The target is a DUF6894 domain-containing protein from Rhizobium sp. BG4: MRYFFNVKSEAFDEIDKEGSDFPDVAAAHQEAVRSAREMVAELVLNDDRIDGMRYEIADEANEVVATVWFRDVLKLD

The starting design is an 89-residue minibinder: SESLIDRIERLEKEIDEIPVEEAIDRAEKIADSIGDEELRAYARRKVARIRAAHEKHKNSPSASRWRVFLRHMIRSLLLILRDVLRALQ

Predicted complex (target, then binder):
Amino acid sequence: MRYFFNVKSEAFDEIDKEGSDFPDVAAAHQEAVRSAREMVAELVLNDDRIDGMRYEIADEANEVVATVWFRDVLKLD
Amino acid sequence: SESLIDRIERLEKEIDEIPVEEAIDRAEKIADSIGDEELRAYARRKVARIRAAHEKHKNSPSASRWRVFLRHMIRSLLLILRDVLRALQ
């Protein structure tokens, strides 16, 4: 199935118009977590805020099927 | 002719419809056109980081997700530049 990895923040949204194919929502969610870790590292290096930045994973019906908060991929405790 | 603020606003409006590499190139030209030395240096550093991230990830399995994320970063930069440039008028 095709899933769309939209980047949402407090200021504005960036819509994934390409999408990527995964067997199911769990696989898409796992990839979103993996990708978000890399992007959080880039934000830190660029001295940028993470704030409420998140993936909202949508299906082909444009329904949000999973959310991955960027701050939640950090192991802070 | 088109002002720097007009160029920023046009790129922000178009950013979802052009290749991310084109967006980076146009953002770099905008940064290079800033008269204020400190703002120009800031904008150049941000664009350079964005380009480096693009080059690092453009051939990875996650490349499409990086394109979405980098467009978000570019748009964020453009809006900061617009607001600061308006304040300097």

Let's look at the site. On the target, strands supply Phe5, Val7 and Tyr55, a loop carries Phe12, Glu14 and Glu18, and a helical face runs from Glu31 through Met39 to Asn46. The binder lays helix 4 across this mixture of hydrophobic and acidic side chains, with helices 1 and 3 at the edges.

Every structure and every change in binding here comes from a computer prediction, with nothing measured at the bench. Each mutant is built on the best design so far, which we'll call the parent sequence, and is compared with it.

## Mutant 1

We begin with E17D, R65Y and F69L, a large predicted loss. The binder's Asp17 keeps the salt bridge to target Lys17. Its Tyr65 packs broadly but gives up arginine's bonds to target Ser20, Glu31 and Ser35, while its smaller Leu69 lets go of target Glu42, Met53 and Phe70. Either helix 4 mutation could be responsible.

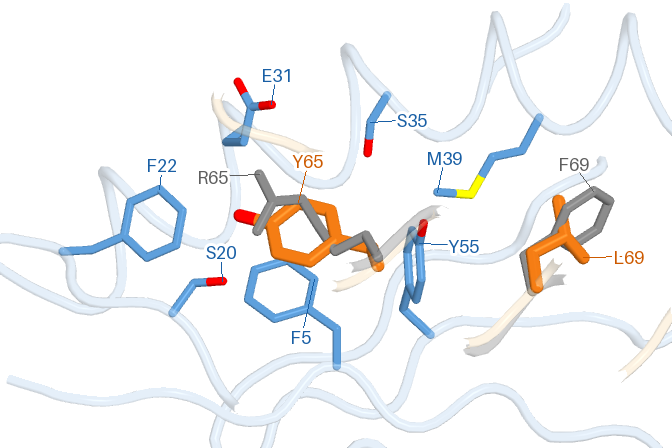
R65Y and F69L, old side chains in gray and new in orange, with target residues including Phe5, Glu31 and Met39 in blue. These views use one predicted model apiece and draw its polar contacts as dashes; the text goes by what most predictions agree on, which may be fewer bonds.

## Mutant 2

With E17S alone, predicted binding is essentially unchanged, and we keep the parent sequence. Serine drops the salt bridge from helix 1 to target Lys17, so that pairing seems to contribute little.

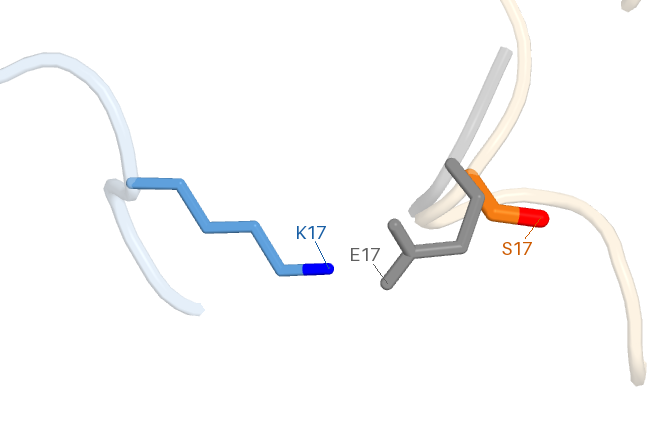
E17S beside target Lys17.

## Mutant 3

D16W with R71I comes out far behind in the prediction. Tryptophan replaces a like-charge encounter with target Glu14 by packing, but isoleucine loses its own contact there. The binder's Arg65 also loses hydrogen bonds to target Ser20 and Ser35, which suggests a disturbance spreading along the interface.

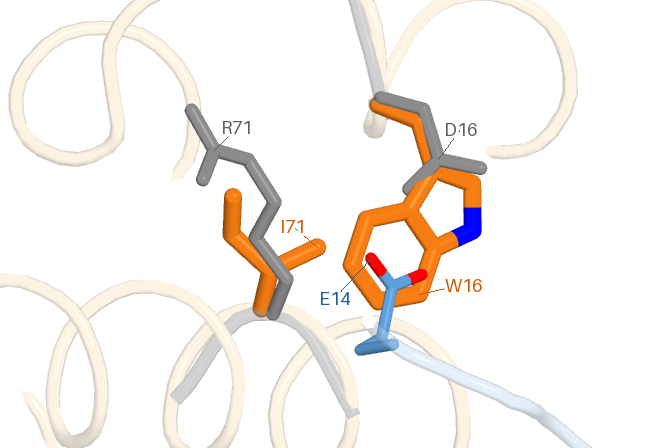
D16W and R71I near target Glu14, with the old binder laid onto the new pose.

## Mutant 4

Together, R67D, H72N and R75Y are predicted to be harmful. Removing the arginines from helix 4 breaks salt bridges to target Glu18 and Glu14, and asparagine lacks histidine's contacts with target Val7 and Ser9. We can't separate these costs.

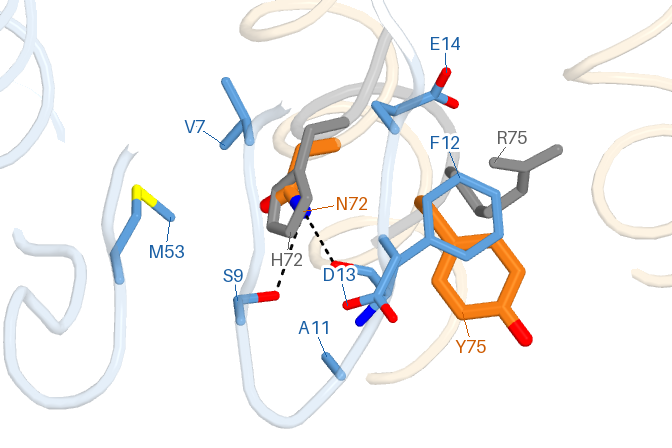
H72N and R75Y among target Val7, Ser9, Phe12 and Glu14.

## Mutant 5

R65W and V68E make the design much less likely to bind, by the model. The binder can't be placed reliably, so we have only the old contacts to reason from. Its Val68 lay against target Val7, Glu14 and Asp16, where an acid would probably be repelled, and tryptophan cannot reproduce arginine's salt bridge to target Glu31.

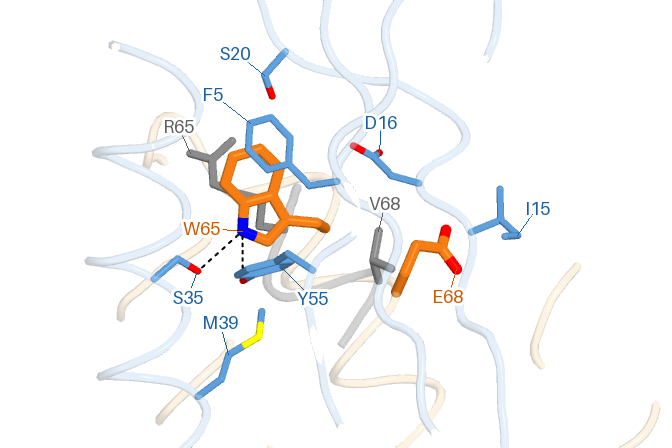
R65W and V68E with target Phe5, Asp16, Ser20 and Tyr55.

## Mutant 6

S64Y sharply reduces predicted binding. Serine hydrogen-bonds to target Ser20, whereas tyrosine bonds to the backbone of target Lys17 and Glu18. Nearby, the binder loses contacts with target Ser35 and Val7. The ring may be too bulky to let this end of helix 4 settle.

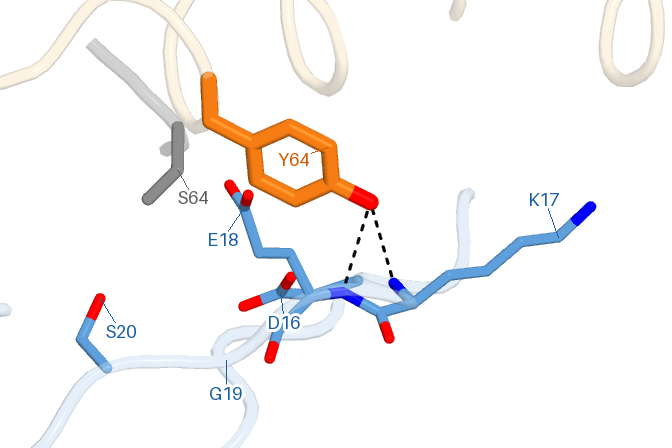
S64Y beside target Asp16 through Ser20.

## Mutant 7

Pairing S62A with R65F gives a large predicted loss. The alanine, in a binder loop, rests against target Glu31, and phenylalanine joins target Phe5, Phe22 and Tyr55. That aromatic company looks attractive, but it may not repay the loss of arginine's salt bridge and side-chain hydrogen bonds.

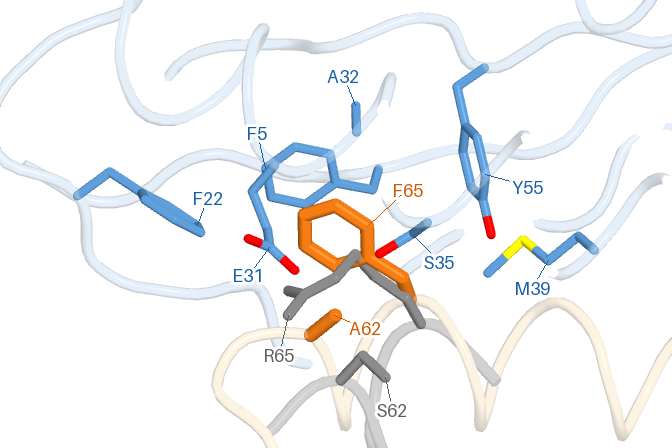
R65F and S62A with target Phe5, Phe22, Glu31 and Tyr55.

## Mutant 8

R75G brings a predicted gain and enters the parent sequence. Glycine surrenders a salt bridge to target Glu14 and only grazes target Phe12. However, the binder's Glu12 now meets that ring, and its His72 hydrogen-bonds to the same residue's backbone. Glycine usually costs a helix some stability, but here the freed space may let the target loop fit better.

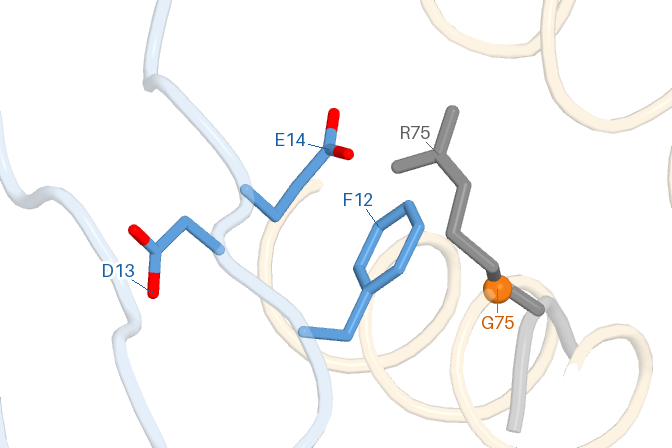
R75G next to target Phe12, Asp13 and Glu14.

## Mutant 9

A53I, R65T and M73L fall far behind in the prediction. Isoleucine keeps alanine's contact with target Glu42, and leucine, like the methionine before it, hardly reaches the target. Threonine is the likeliest cause: it still touches target Phe5, but this short side chain loses target Ser20 and Glu31.

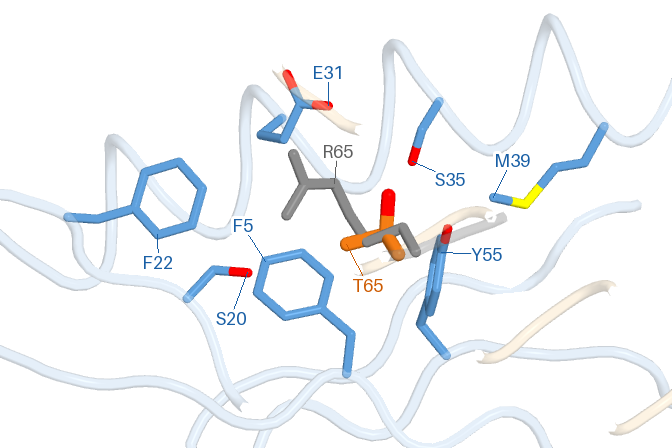
R65T with target Phe5, Ser20 and Glu31.

## Mutant 10

A53R plus H72R is predicted to be very harmful, and no dependable arrangement of the complex emerges. In the parent sequence, alanine sits against target Glu42 and histidine nestles among target Val7, Phe12 and Met53. A long arginine might crowd either spot, but we can't tell which from this pair.

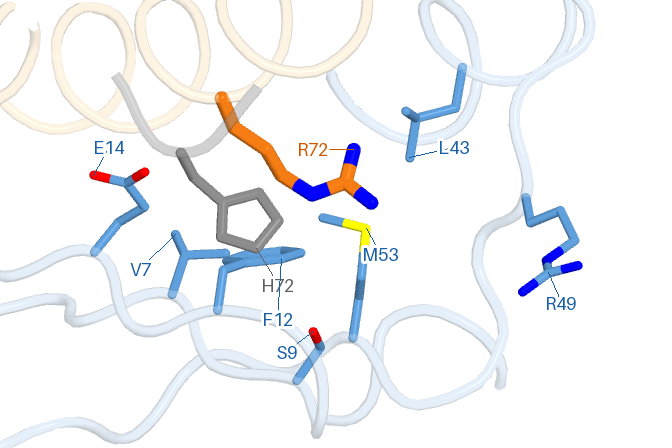
H72R with target Val7, Ser9, Phe12 and Met53.

## Mutant 11

D16N, R45S and R71L are predicted to be harmless, though they aren't carried forward. Asparagine removes a negative charge near target Glu14, leucine preserves arginine's packing on that residue, and serine gives up only a glancing contact with target Asn46. Neither arginine's charge appears essential.

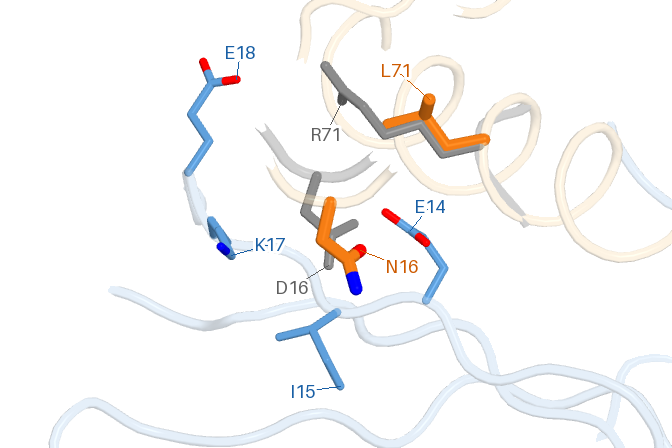
D16N and R71L near target Glu14 and Lys17.

## Mutant 12

With R49L, R71Y and S76D, predicted binding is reduced. All three keep their target partners, so their own contacts don't explain it. Elsewhere, the binder's Lys46 loses a hydrogen bond to the backbone of target Asn46, and the binder's His72 parts from target Met53.

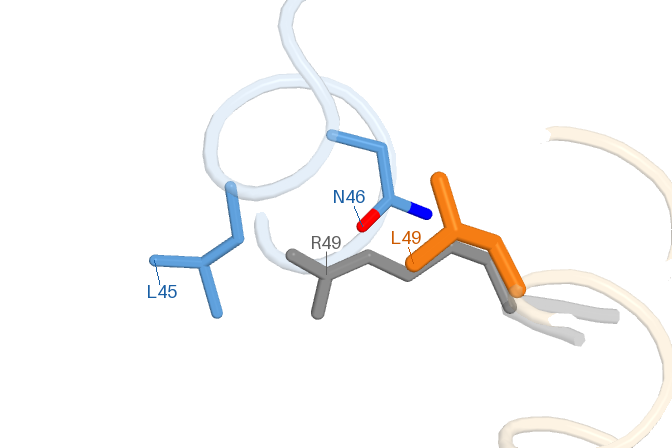
R49L beside target Leu45 and Asn46.

## Mutant 13

R82A comes out level in the prediction, and the parent sequence stands. Neither arginine nor alanine makes a lasting contact with the target, as we'd expect for a position beyond the interface.

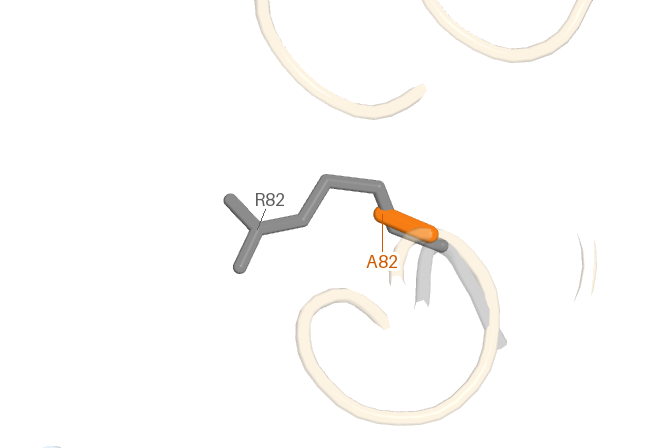
R82A, with no target residue close enough to draw.

## Mutant 14

R49N and P61E are predicted to be helpful, and both join the parent sequence. Asparagine lies against target Asn46, as arginine did, while binder loop position 61 has no steady partner before or after. The binder's Met73 now packs against target Leu43, but the contacts offer little other explanation.

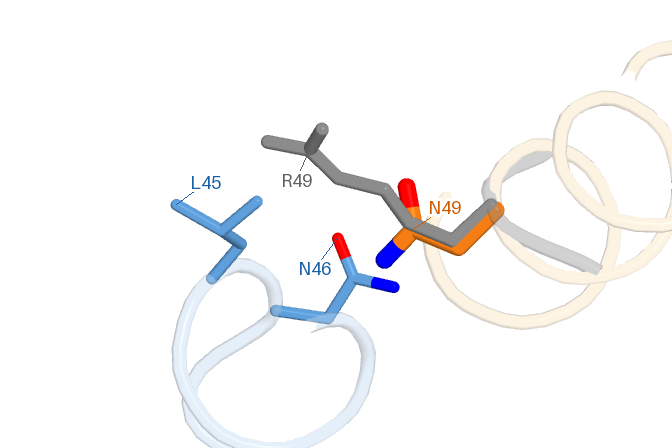
R49N beside target Leu45 and Asn46.

## Mutant 15

E12I, D16S and H72F come out ahead in the prediction, and we carry all three forward. Serine turns a likely repulsion from target Glu14 into a hydrogen bond. Phenylalanine sacrifices histidine's hydrogen bonds, but keeps its packing and extends it to target Lys8 and Ser9. Isoleucine only brushes target Phe12, which the binder's Ile15 now contacts. Charge relief and a better-filled pocket are both plausible, and neither is tested alone.

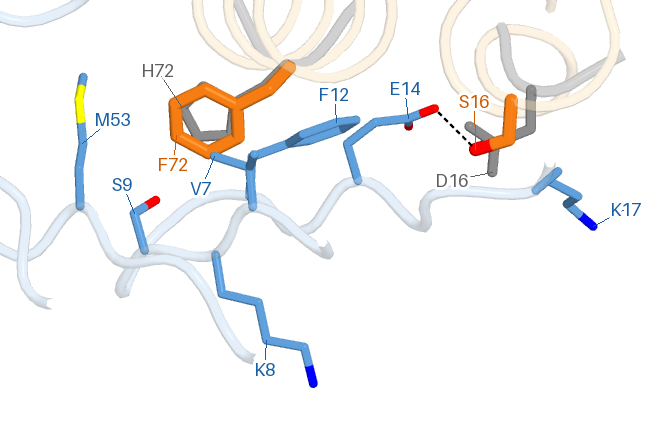
H72F and D16S with target Val7, Lys8, Ser9, Phe12 and Glu14.

## Mutant 16

For K56N with G75Y, the predicted loss is large. Asparagine breaks a salt bridge from helix 3 to target Glu42. Tyrosine packs against target Phe12, while the binder's Ile15 loses that ring. This fits the idea that binder position 75 is better left small, although the missing salt bridge could matter too.

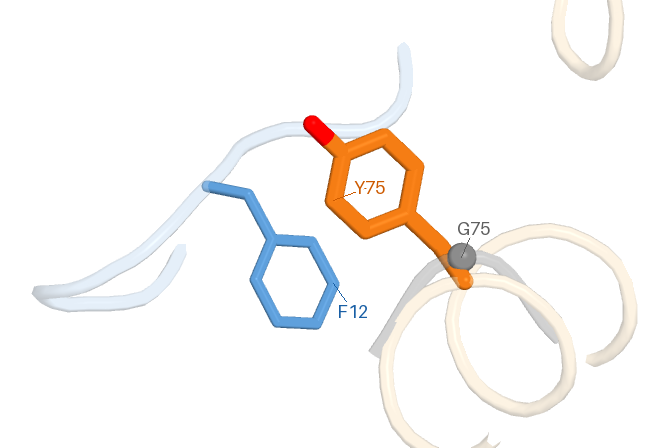
G75Y next to target Phe12.

## Mutant 17

N49Q leaves predicted binding about the same and isn't adopted. Both amides rest on target Asn46, so an extra methylene seems to matter little at this edge.

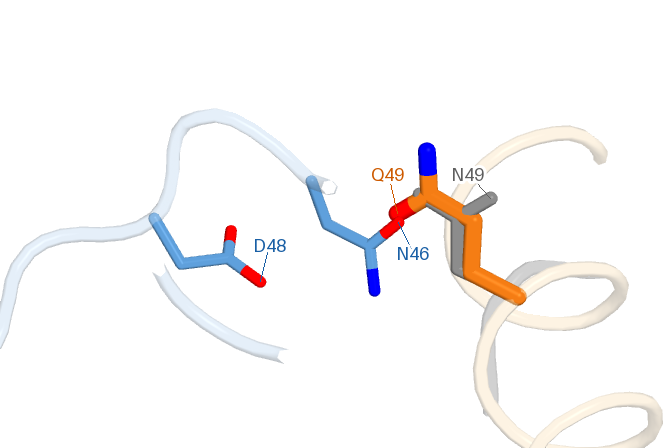
N49Q near target Asn46 and Asp48.

## Mutant 18

After W66L, the design is far less likely to bind, by the model. Tryptophan spans target Glu38, Met39 and Glu42 and hydrogen-bonds to the first of them. Leucine reaches only the methionine. This helical surface apparently needs the indole's breadth, its hydrogen-bond donor, or both.

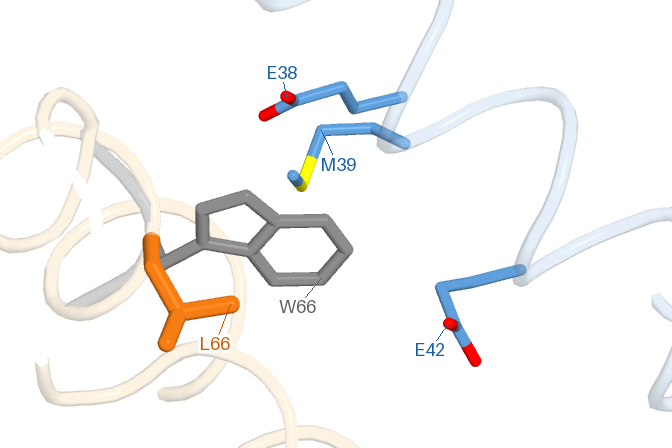
W66L against target Glu38, Met39 and Glu42.

## Mutant 19

F72R is predicted to be harmless, and the parent sequence keeps phenylalanine. Arginine retains packing with target Val7, Phe12 and Met53, while its tip hydrogen-bonds to target Ser9 and pairs with target Asp51. That casts suspicion on A53R in mutant 10, although the surrounding sequence has since changed.

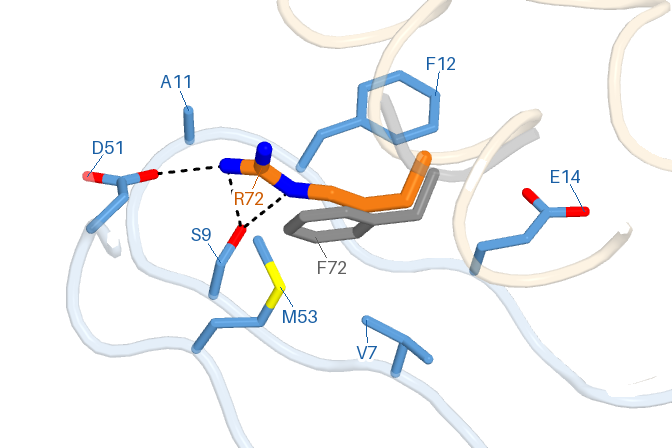
F72R with target Val7, Ser9, Phe12, Asp51 and Met53.

## What this target wants

The best design overall is mutant 15, far ahead of the start in the prediction, with E12I, D16S, R49N, P61E, H72F and R75G: SESLIDRIERLIKEISEIPVEEAIDRAEKIADSIGDEELRAYARRKVANIRAAHEKHKNSESASRWRVFLRFMIGSLLLILRDVLRALQ

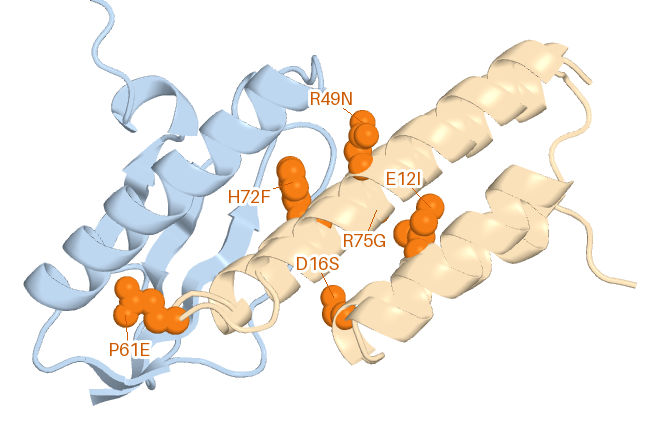
The final complex, with the target in pale blue, the binder in pale orange and side chains that differ from the start as orange spheres.

So what do the predictions favor? They favor an interface carried by the binder's helix 4. Single mutations make the clearest case: serine over a bulky ring at 64, tryptophan over leucine at 66, and glycine over arginine at 75, beside target Phe12.

They also appear to favor the binder's Arg65, which combines packing on target Phe5 with a salt bridge to target Glu31. Every replacement falls far behind, though always alongside other mutations. With the same caution, the binder's Val68 and Phe69 look worth keeping for their hydrophobic contacts. Binder position 72 accepts phenylalanine or arginine, both large enough to reach target Val7 and Met53.

Around that core, a small neutral residue at binder position 16 seems to suit target Glu14, and positions 17, 49 and 82 allow some freedom. The predictions argue against bringing more acid to the target's acidic loop, crowding binder positions 64 and 75, and trading the polar bonds at 65 and 66 for hydrophobic packing alone.